Uracil-DNA glycosylase is the repair enzyme that removes uracil from DNA. The site targeted here consists mostly of loops, with a few helical residues alongside. It is largely polar and rich in arginine and histidine, with nonpolar patches of proline and leucine.

The target sequence: MNWEEFLEKELKTEYGISLNKFLEKERKEAEVFPCEEDVFKAFDRCPLEDIKAVIIGQDPYPTPGDAMGLAFSVNEGQKPPRSLNNIFKELHNEFGGVIRTNGDLSDWTKQGVFLLNTVLTVRSHEAGSHRKHGWETITDNAIKLIDGQEQPIVFMLWGNDAQRKETLLTNKNHLVLKAVHPSPLSARRGFFGCDHFIKANEYLTQNGKEPIKWM

The starting design, a helical minibinder of 90 residues: MSKEEFKDAFGELLSLVEQYADFLDDDGKLSELNMKHLIKMVKKQFKGVSKDDMKKLVKALYKDIQPLGDKIAKVGGKEIKKELMEELDK

In silico complex, binder last:
Amino acid sequence: MNWEEFLEKELKTEYGISLNKFLEKERKEAEVFPCEEDVFKAFDRCPLEDIKAVIIGQDPYPTPGDAMGLAFSVNEGQKPPRSLNNIFKELHNEFGGVIRTNGDLSDWTKQGVFLLNTVLTVRSHEAGSHRKHGWETITDNAIKLIDGQEQPIVFMLWGNDAQRKETLLTNKNHLVLKAVHPSPLSARRGFFGCDHFIKANEYLTQNGKEPIKWM
Amino acid sequence: MSKEEFKDAFGELLSLVEQYADFLDDDGKLSELNMKHLIKMVKKQFKGVSKDDMKKLVKALYKDIQPLGDKIAKVGGKEIKKELMEELDK
């Protein structure tokens, strides 16, 4: 099953139909992010068989101009939100060099990084506004399909919501890394110094895969 | 509420507040518009939770996010706690 077949199947379920009905109403009544063509960008950019790493976000950025369909990522030219900037500070801590300022993480997706929000849409300015309308069922099923892959995969679970997804992960060949969320409210409690990017690359190379160029 | 229900609600509240913390300025302040939206979303997401339980959740959140030496977390956490508690006292 590829991502196109998966999404087609999920959107034809009762929860998929109900979700689409909700989204049609929301887009008529408000501005919803990301734009329709970007909603499934994580799936479009990283084929299931190519996945080497999974980073799980919550929902898209609600600020106009930021969300582009990939967890934590913003369009080039946008100022990285504080959590993304903290991710870049941790990259600098792990690898050295100049702290990254380009918030467009499309380069990661080309290397097999699956940047998945558990909720794929949001009403403008209202973080969390599309929770519990069916997205979580679809994205949980996507996580289960990724877990069933035979290639080595590292899952990076940052914060309580992402870490709840650990119960979906049963394949012992995969690596699960857990830390507090990179939010400025939490990052000093253990996101900084977590070494997740080095640990991911060590796991990948130990399993015969090319390391990811995170910088 | 039960111990498990409290843990779940706490995780949901923390996650929501962590999302809005992305927009704290260099002084640890959230804009009036973003604070208004945070309060609206807390009221919506926790509609069935008693006022007393919400106060416990907000106090627990504040204790959880108080790292030593982090100005943005301290100021932002204090402001968010203050505004949520004031809303609950209405």

All structures and outcomes here are computed predictions of the interface, with no experiment behind them. Each round makes one or two swaps in the binder and compares the result with the reference, the best design so far.

## Round 1: D22G and D64S

D22G in helix 1 and D64S in helix 3 are together disfavored by the calculation. The binder's D22 rests against target P81 and hydrogen-bonds to both the backbone and side chain of S83, whereas glycine only grazes target R82. At position 64, serine keeps a backbone hydrogen bond to target R189 but loses the salt bridge. Either loss could be responsible, and the starting design remains the reference.

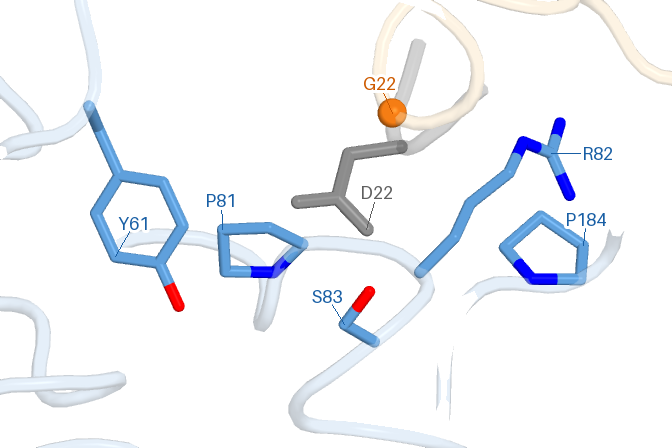
D22G near target P81, R82 and S83, with the old side chain in gray, the new in orange and target residues in blue. These views use one predicted model apiece and draw its polar contacts as dashes; the text goes by what most predictions agree on, which may be fewer bonds.

## Round 2: E12D and H37N

Combining E12D in helix 1 with H37N in helix 2 gives a design the calculation favors. E12 only brushes target R131 and K132, while the shorter aspartate forms a salt bridge with target R164, despite lying near the like charge of D161. Asparagine at 37 preserves the hydrogen bond to the backbone of target H125 and shifts its packing from H125 to E126. The salt bridge is a plausible source of the gain, though neither swap is tested alone. Both enter the reference.

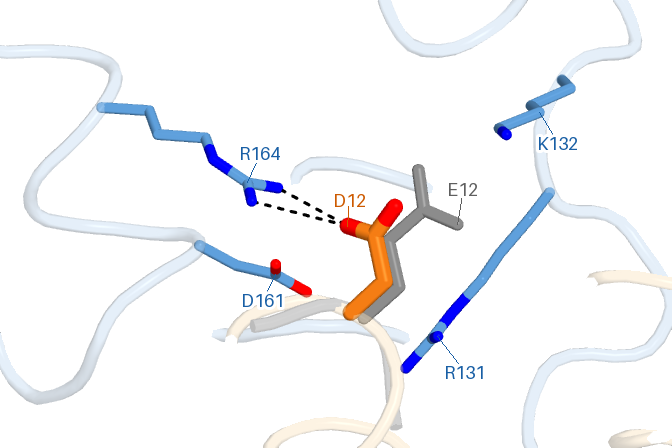
E12D among target R131, K132, D161 and R164.

## Round 3: D22Y and D70W

D22Y in helix 1, paired with D70W in the loop before helix 4, is strongly disfavored. Tyrosine lies against target Y61, P62, T63 and P81 and hydrogen-bonds to T63 and D66, but gives up the bonds to S83. Tryptophan keeps contact with target R188 and adds P184. Elsewhere, binder E18 loses its backbone bond to target S183, and binder Q19 loses target A127 and R131. The bulky rings may gain their contacts by unsettling helix 1. Neither is kept.

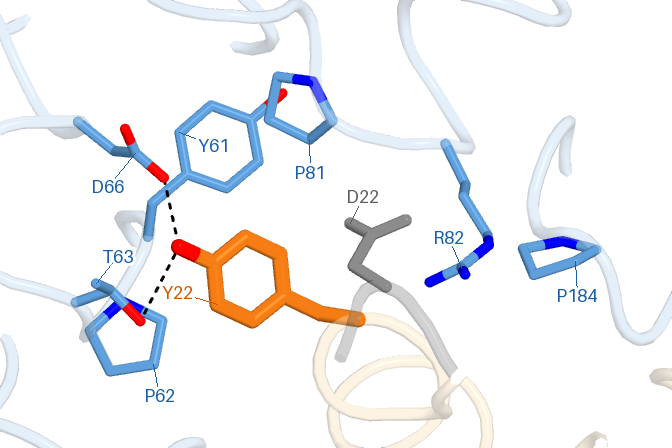
D22Y beside target Y61, P62, T63, D66 and P81.

## Round 4: L68Y

L68Y, in the loop after helix 3, makes no real difference to the calculation. Leucine just reaches target R188, while tyrosine lies against both R188 and R189. Aromatic rings often pair well with arginine, but the added contact brings no evident benefit, so the reference keeps leucine.

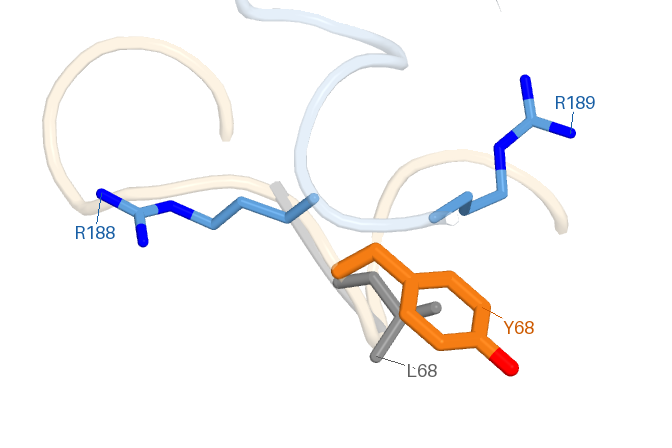
L68Y with target R188 and R189.

## Round 5: D70W

On its own, the loop swap D70W is disfavored and is dropped. Both side chains touch target R188, but tryptophan removes a negative charge beside that arginine, and binder Q19 again loses contact with target A127. Either effect may contribute. The setback is smaller than in round 3, suggesting that D22Y adds a cost there.

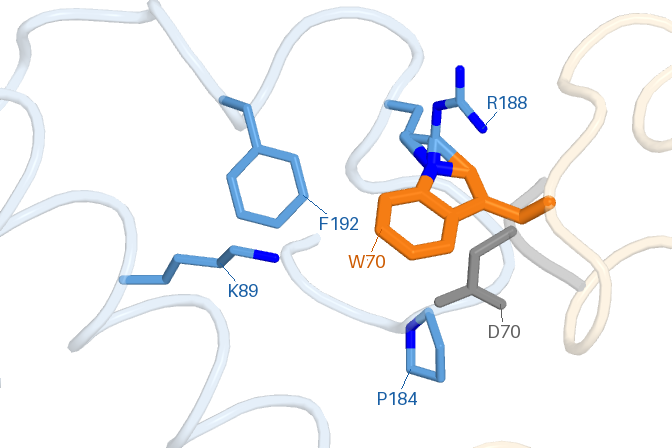
D70W near target K89, P184, R188 and F192.

## Round 6: M41S and A73Y

With M41S in helix 2 and A73Y in helix 4, the calculation disfavors the design. Serine trades methionine's packing against target S129 for a hydrogen bond to the backbone of A127. Tyrosine gives up alanine's contact with target L185, instead touching P184 and hydrogen-bonding to R82. The new bonds may not repay the lost packing, but the two swaps cannot be judged separately. The reference stands.

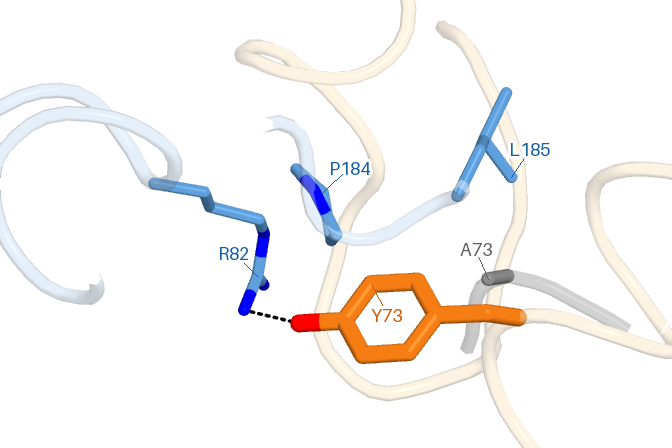
A73Y with target R82, P184 and L185.

## Round 7: L14A and D25E

L14A in helix 1 and D25E in the following loop are disfavored by a wide margin. L14 only skims target N160, S186 and R189, and alanine makes no lasting contact. The backbone of D25 hydrogen-bonds to target R82, a bond that disappears with glutamate.

Other contacts shift too. Binder D12 and S15 gain bonds to target R131 as binder Q45 loses its own. E18 loses its backbone bond to target S183, and Q19 its contact with target A127. This suggests that helix 1 settles differently, which either swap could cause. Both are discarded.

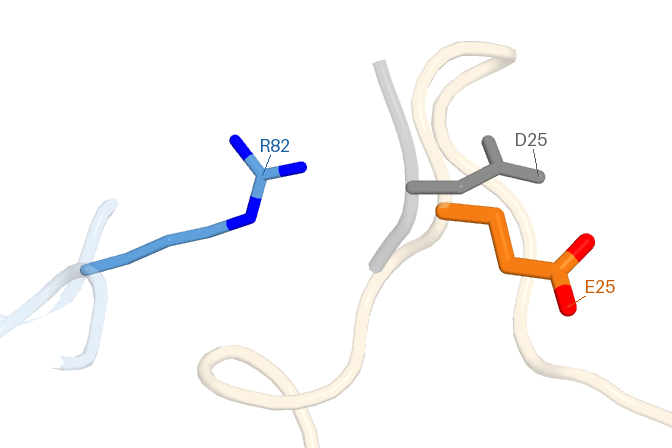
D25E beside target R82.

## Round 8: V17A and Q19S

V17A and Q19S, both in helix 1, come out level with the reference and are not adopted. Position 17 has only a glancing contact with target L185 either way. Q19 hydrogen-bonds to target Q58, D59 and R131 and touches A127, while serine retains just the bond to Q58. Binder D22 gains a bond to the backbone of target R82, which may offset some of that loss.

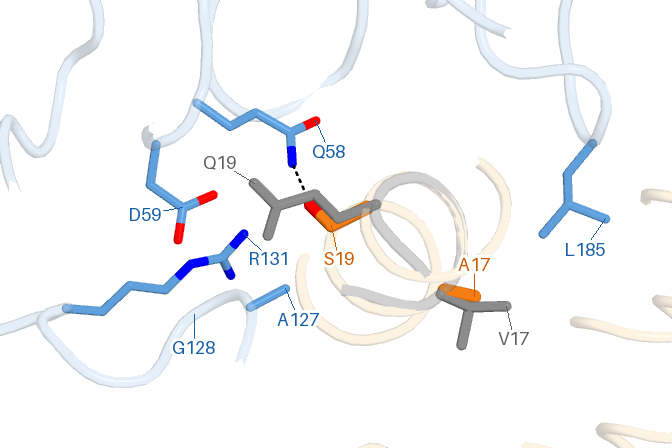
Q19S and V17A with target Q58, D59, A127, R131 and L185.

## Round 9: D8V

D8V, early in helix 1, is neither favored nor disfavored. This position hydrogen-bonds to target R164 through its backbone, which valine can also do, so the side chain probably matters little. D8 stays.

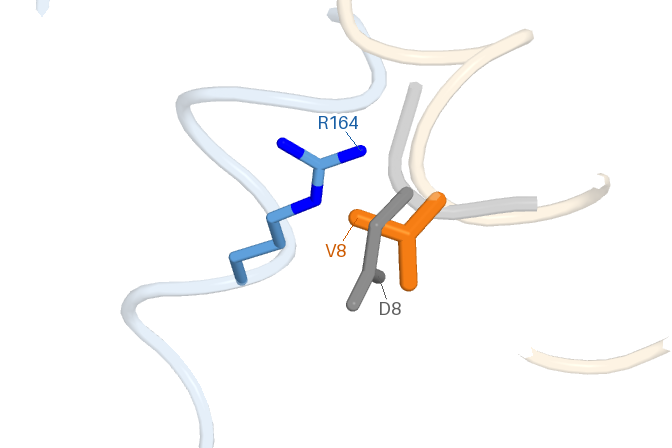
D8V next to target R164.

## Round 10: L33E

After L33E in helix 2, the calculation gives about the same verdict as before. Leucine leans on target H125, while glutamate finds no consistent partner. That contact appears dispensable, though the reference retains it.

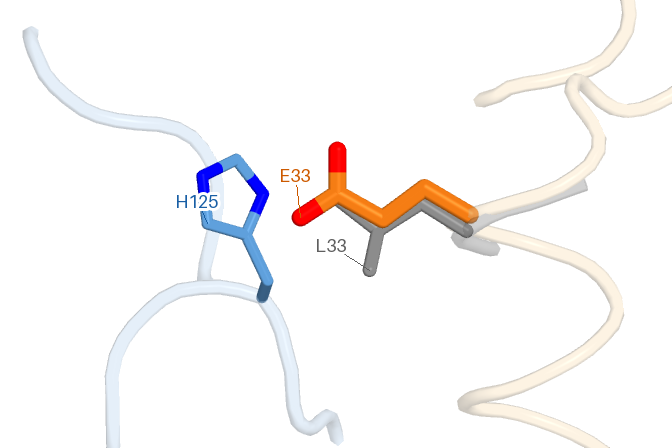
L33E near target H125.

## Round 11: A73S

A73S in helix 4 is a neutral swap and is not carried forward. Serine, like alanine, fits against target L185. The tyrosine of round 6 loses this contact, so small size may be what preserves it.

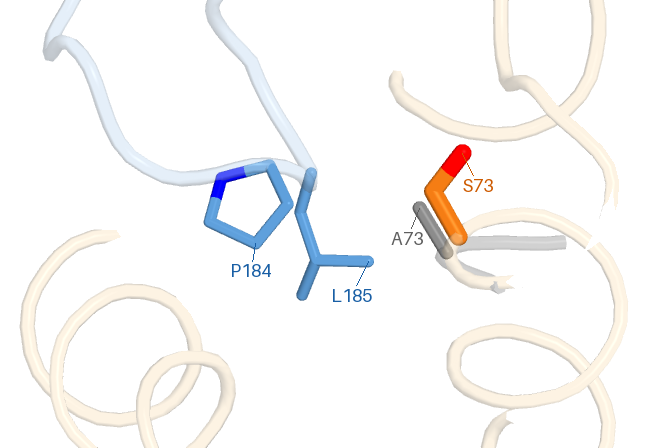
A73S beside target P184 and L185.

## Round 12: N34Y

N34Y in helix 2 is favored by the calculation. Asparagine hardly reaches target H125, but tyrosine rests against it and hydrogen-bonds to target T63. Binder F23 also gains contact with target A127. Tyrosine likely suits this spot because it offers a broad ring to the histidine while holding a hydroxyl far enough out for the threonine. Y34 joins the reference.

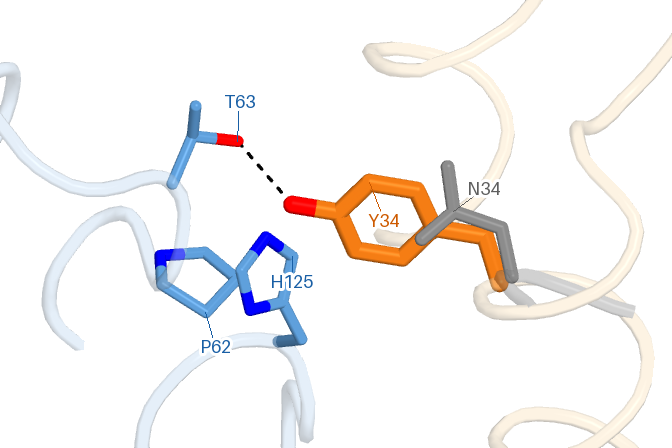
N34Y with target P62, T63 and H125.

## Round 13: K71P

K71P, at the start of helix 4, leaves the prediction essentially unchanged. Lysine has no persistent target contact, and proline merely brushes target R188. Proline is often tolerated in a helix's first turn, which may explain the result. The reference keeps K71.

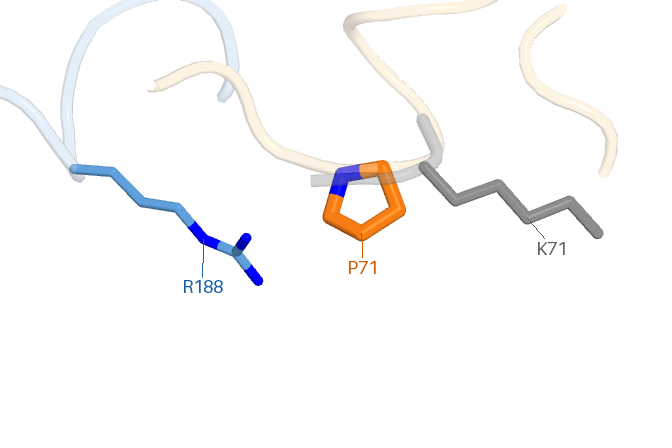
K71P near target R188.

## Round 14: E83A

For E83A in the binder's helix 4, the calculation shows no preference. Neither side chain engages the target, so there is probably little to gain or lose. The swap is left out.

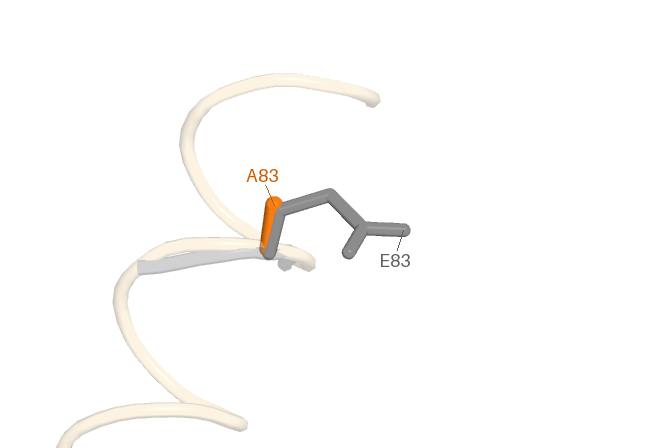
E83A, with no target residue close enough to draw.

## Round 15: I72V

I72V in helix 4 roughly ties with the reference and is not kept. The smaller valine still sits against target R82, apparently doing the same job. An extra hydrogen bond from binder Q19 to target Q58 brings no clear advantage.

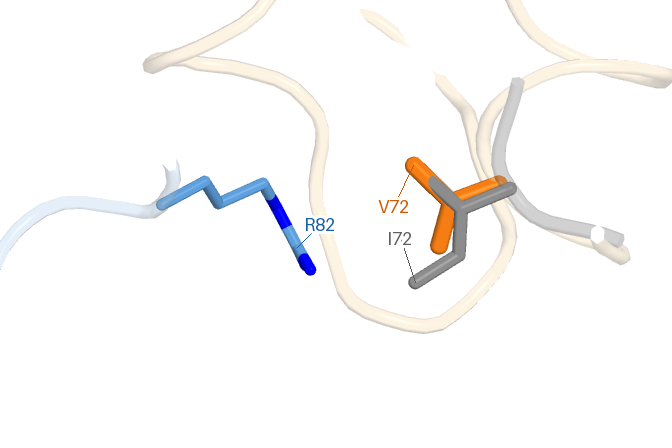
I72V beside target R82.

## The final design

The best design carries E12D, N34Y and H37N. The calculation favors it over the start and predicts its interface with confidence.

Its sequence: MSKEEFKDAFGDLLSLVEQYADFLDDDGKLSELYMKNLIKMVKKQFKGVSKDDMKKLVKALYKDIQPLGDKIAKVGGKEIKKELMEELDK

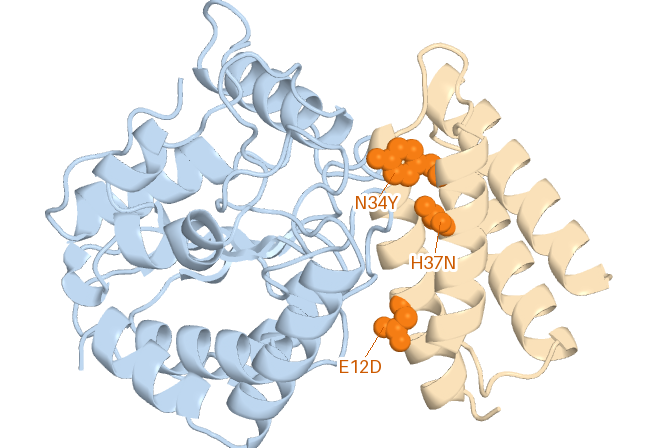
The final complex, with the target in pale blue, the binder in pale orange and the side chains changed from the start as orange spheres.

## What this target wants from a binder

In the predictions, helix 1 carries much of the interface: S15 meets target Q58 and D161, E18 meets target H181, S183 and S186, and D22 bonds to target S83. The following loop holds target R82 through backbone bonds and the acidic D26. Nonpolar A21, I65 and A73 surround target L185, with serine also tolerated at 73.

The predictions favor tyrosine at 34, bridging target H125 and T63. They also favor aspartate at 12, near target R164, combined with asparagine at 37, against target H125 and E126. Binder positions 8, 17, 19, 33, 68, 71, 72 and 83 accept the swaps tried without benefit.

The clearest thing to avoid is tryptophan in place of D70. Evidence from paired swaps is less certain, but favors keeping aspartate at 22, 25 and 64, the hydrophobic L14 and M41, and a small residue at 73. Extra contacts alone do not ensure a better prediction, especially when helix 1 loses its existing ones in exchange.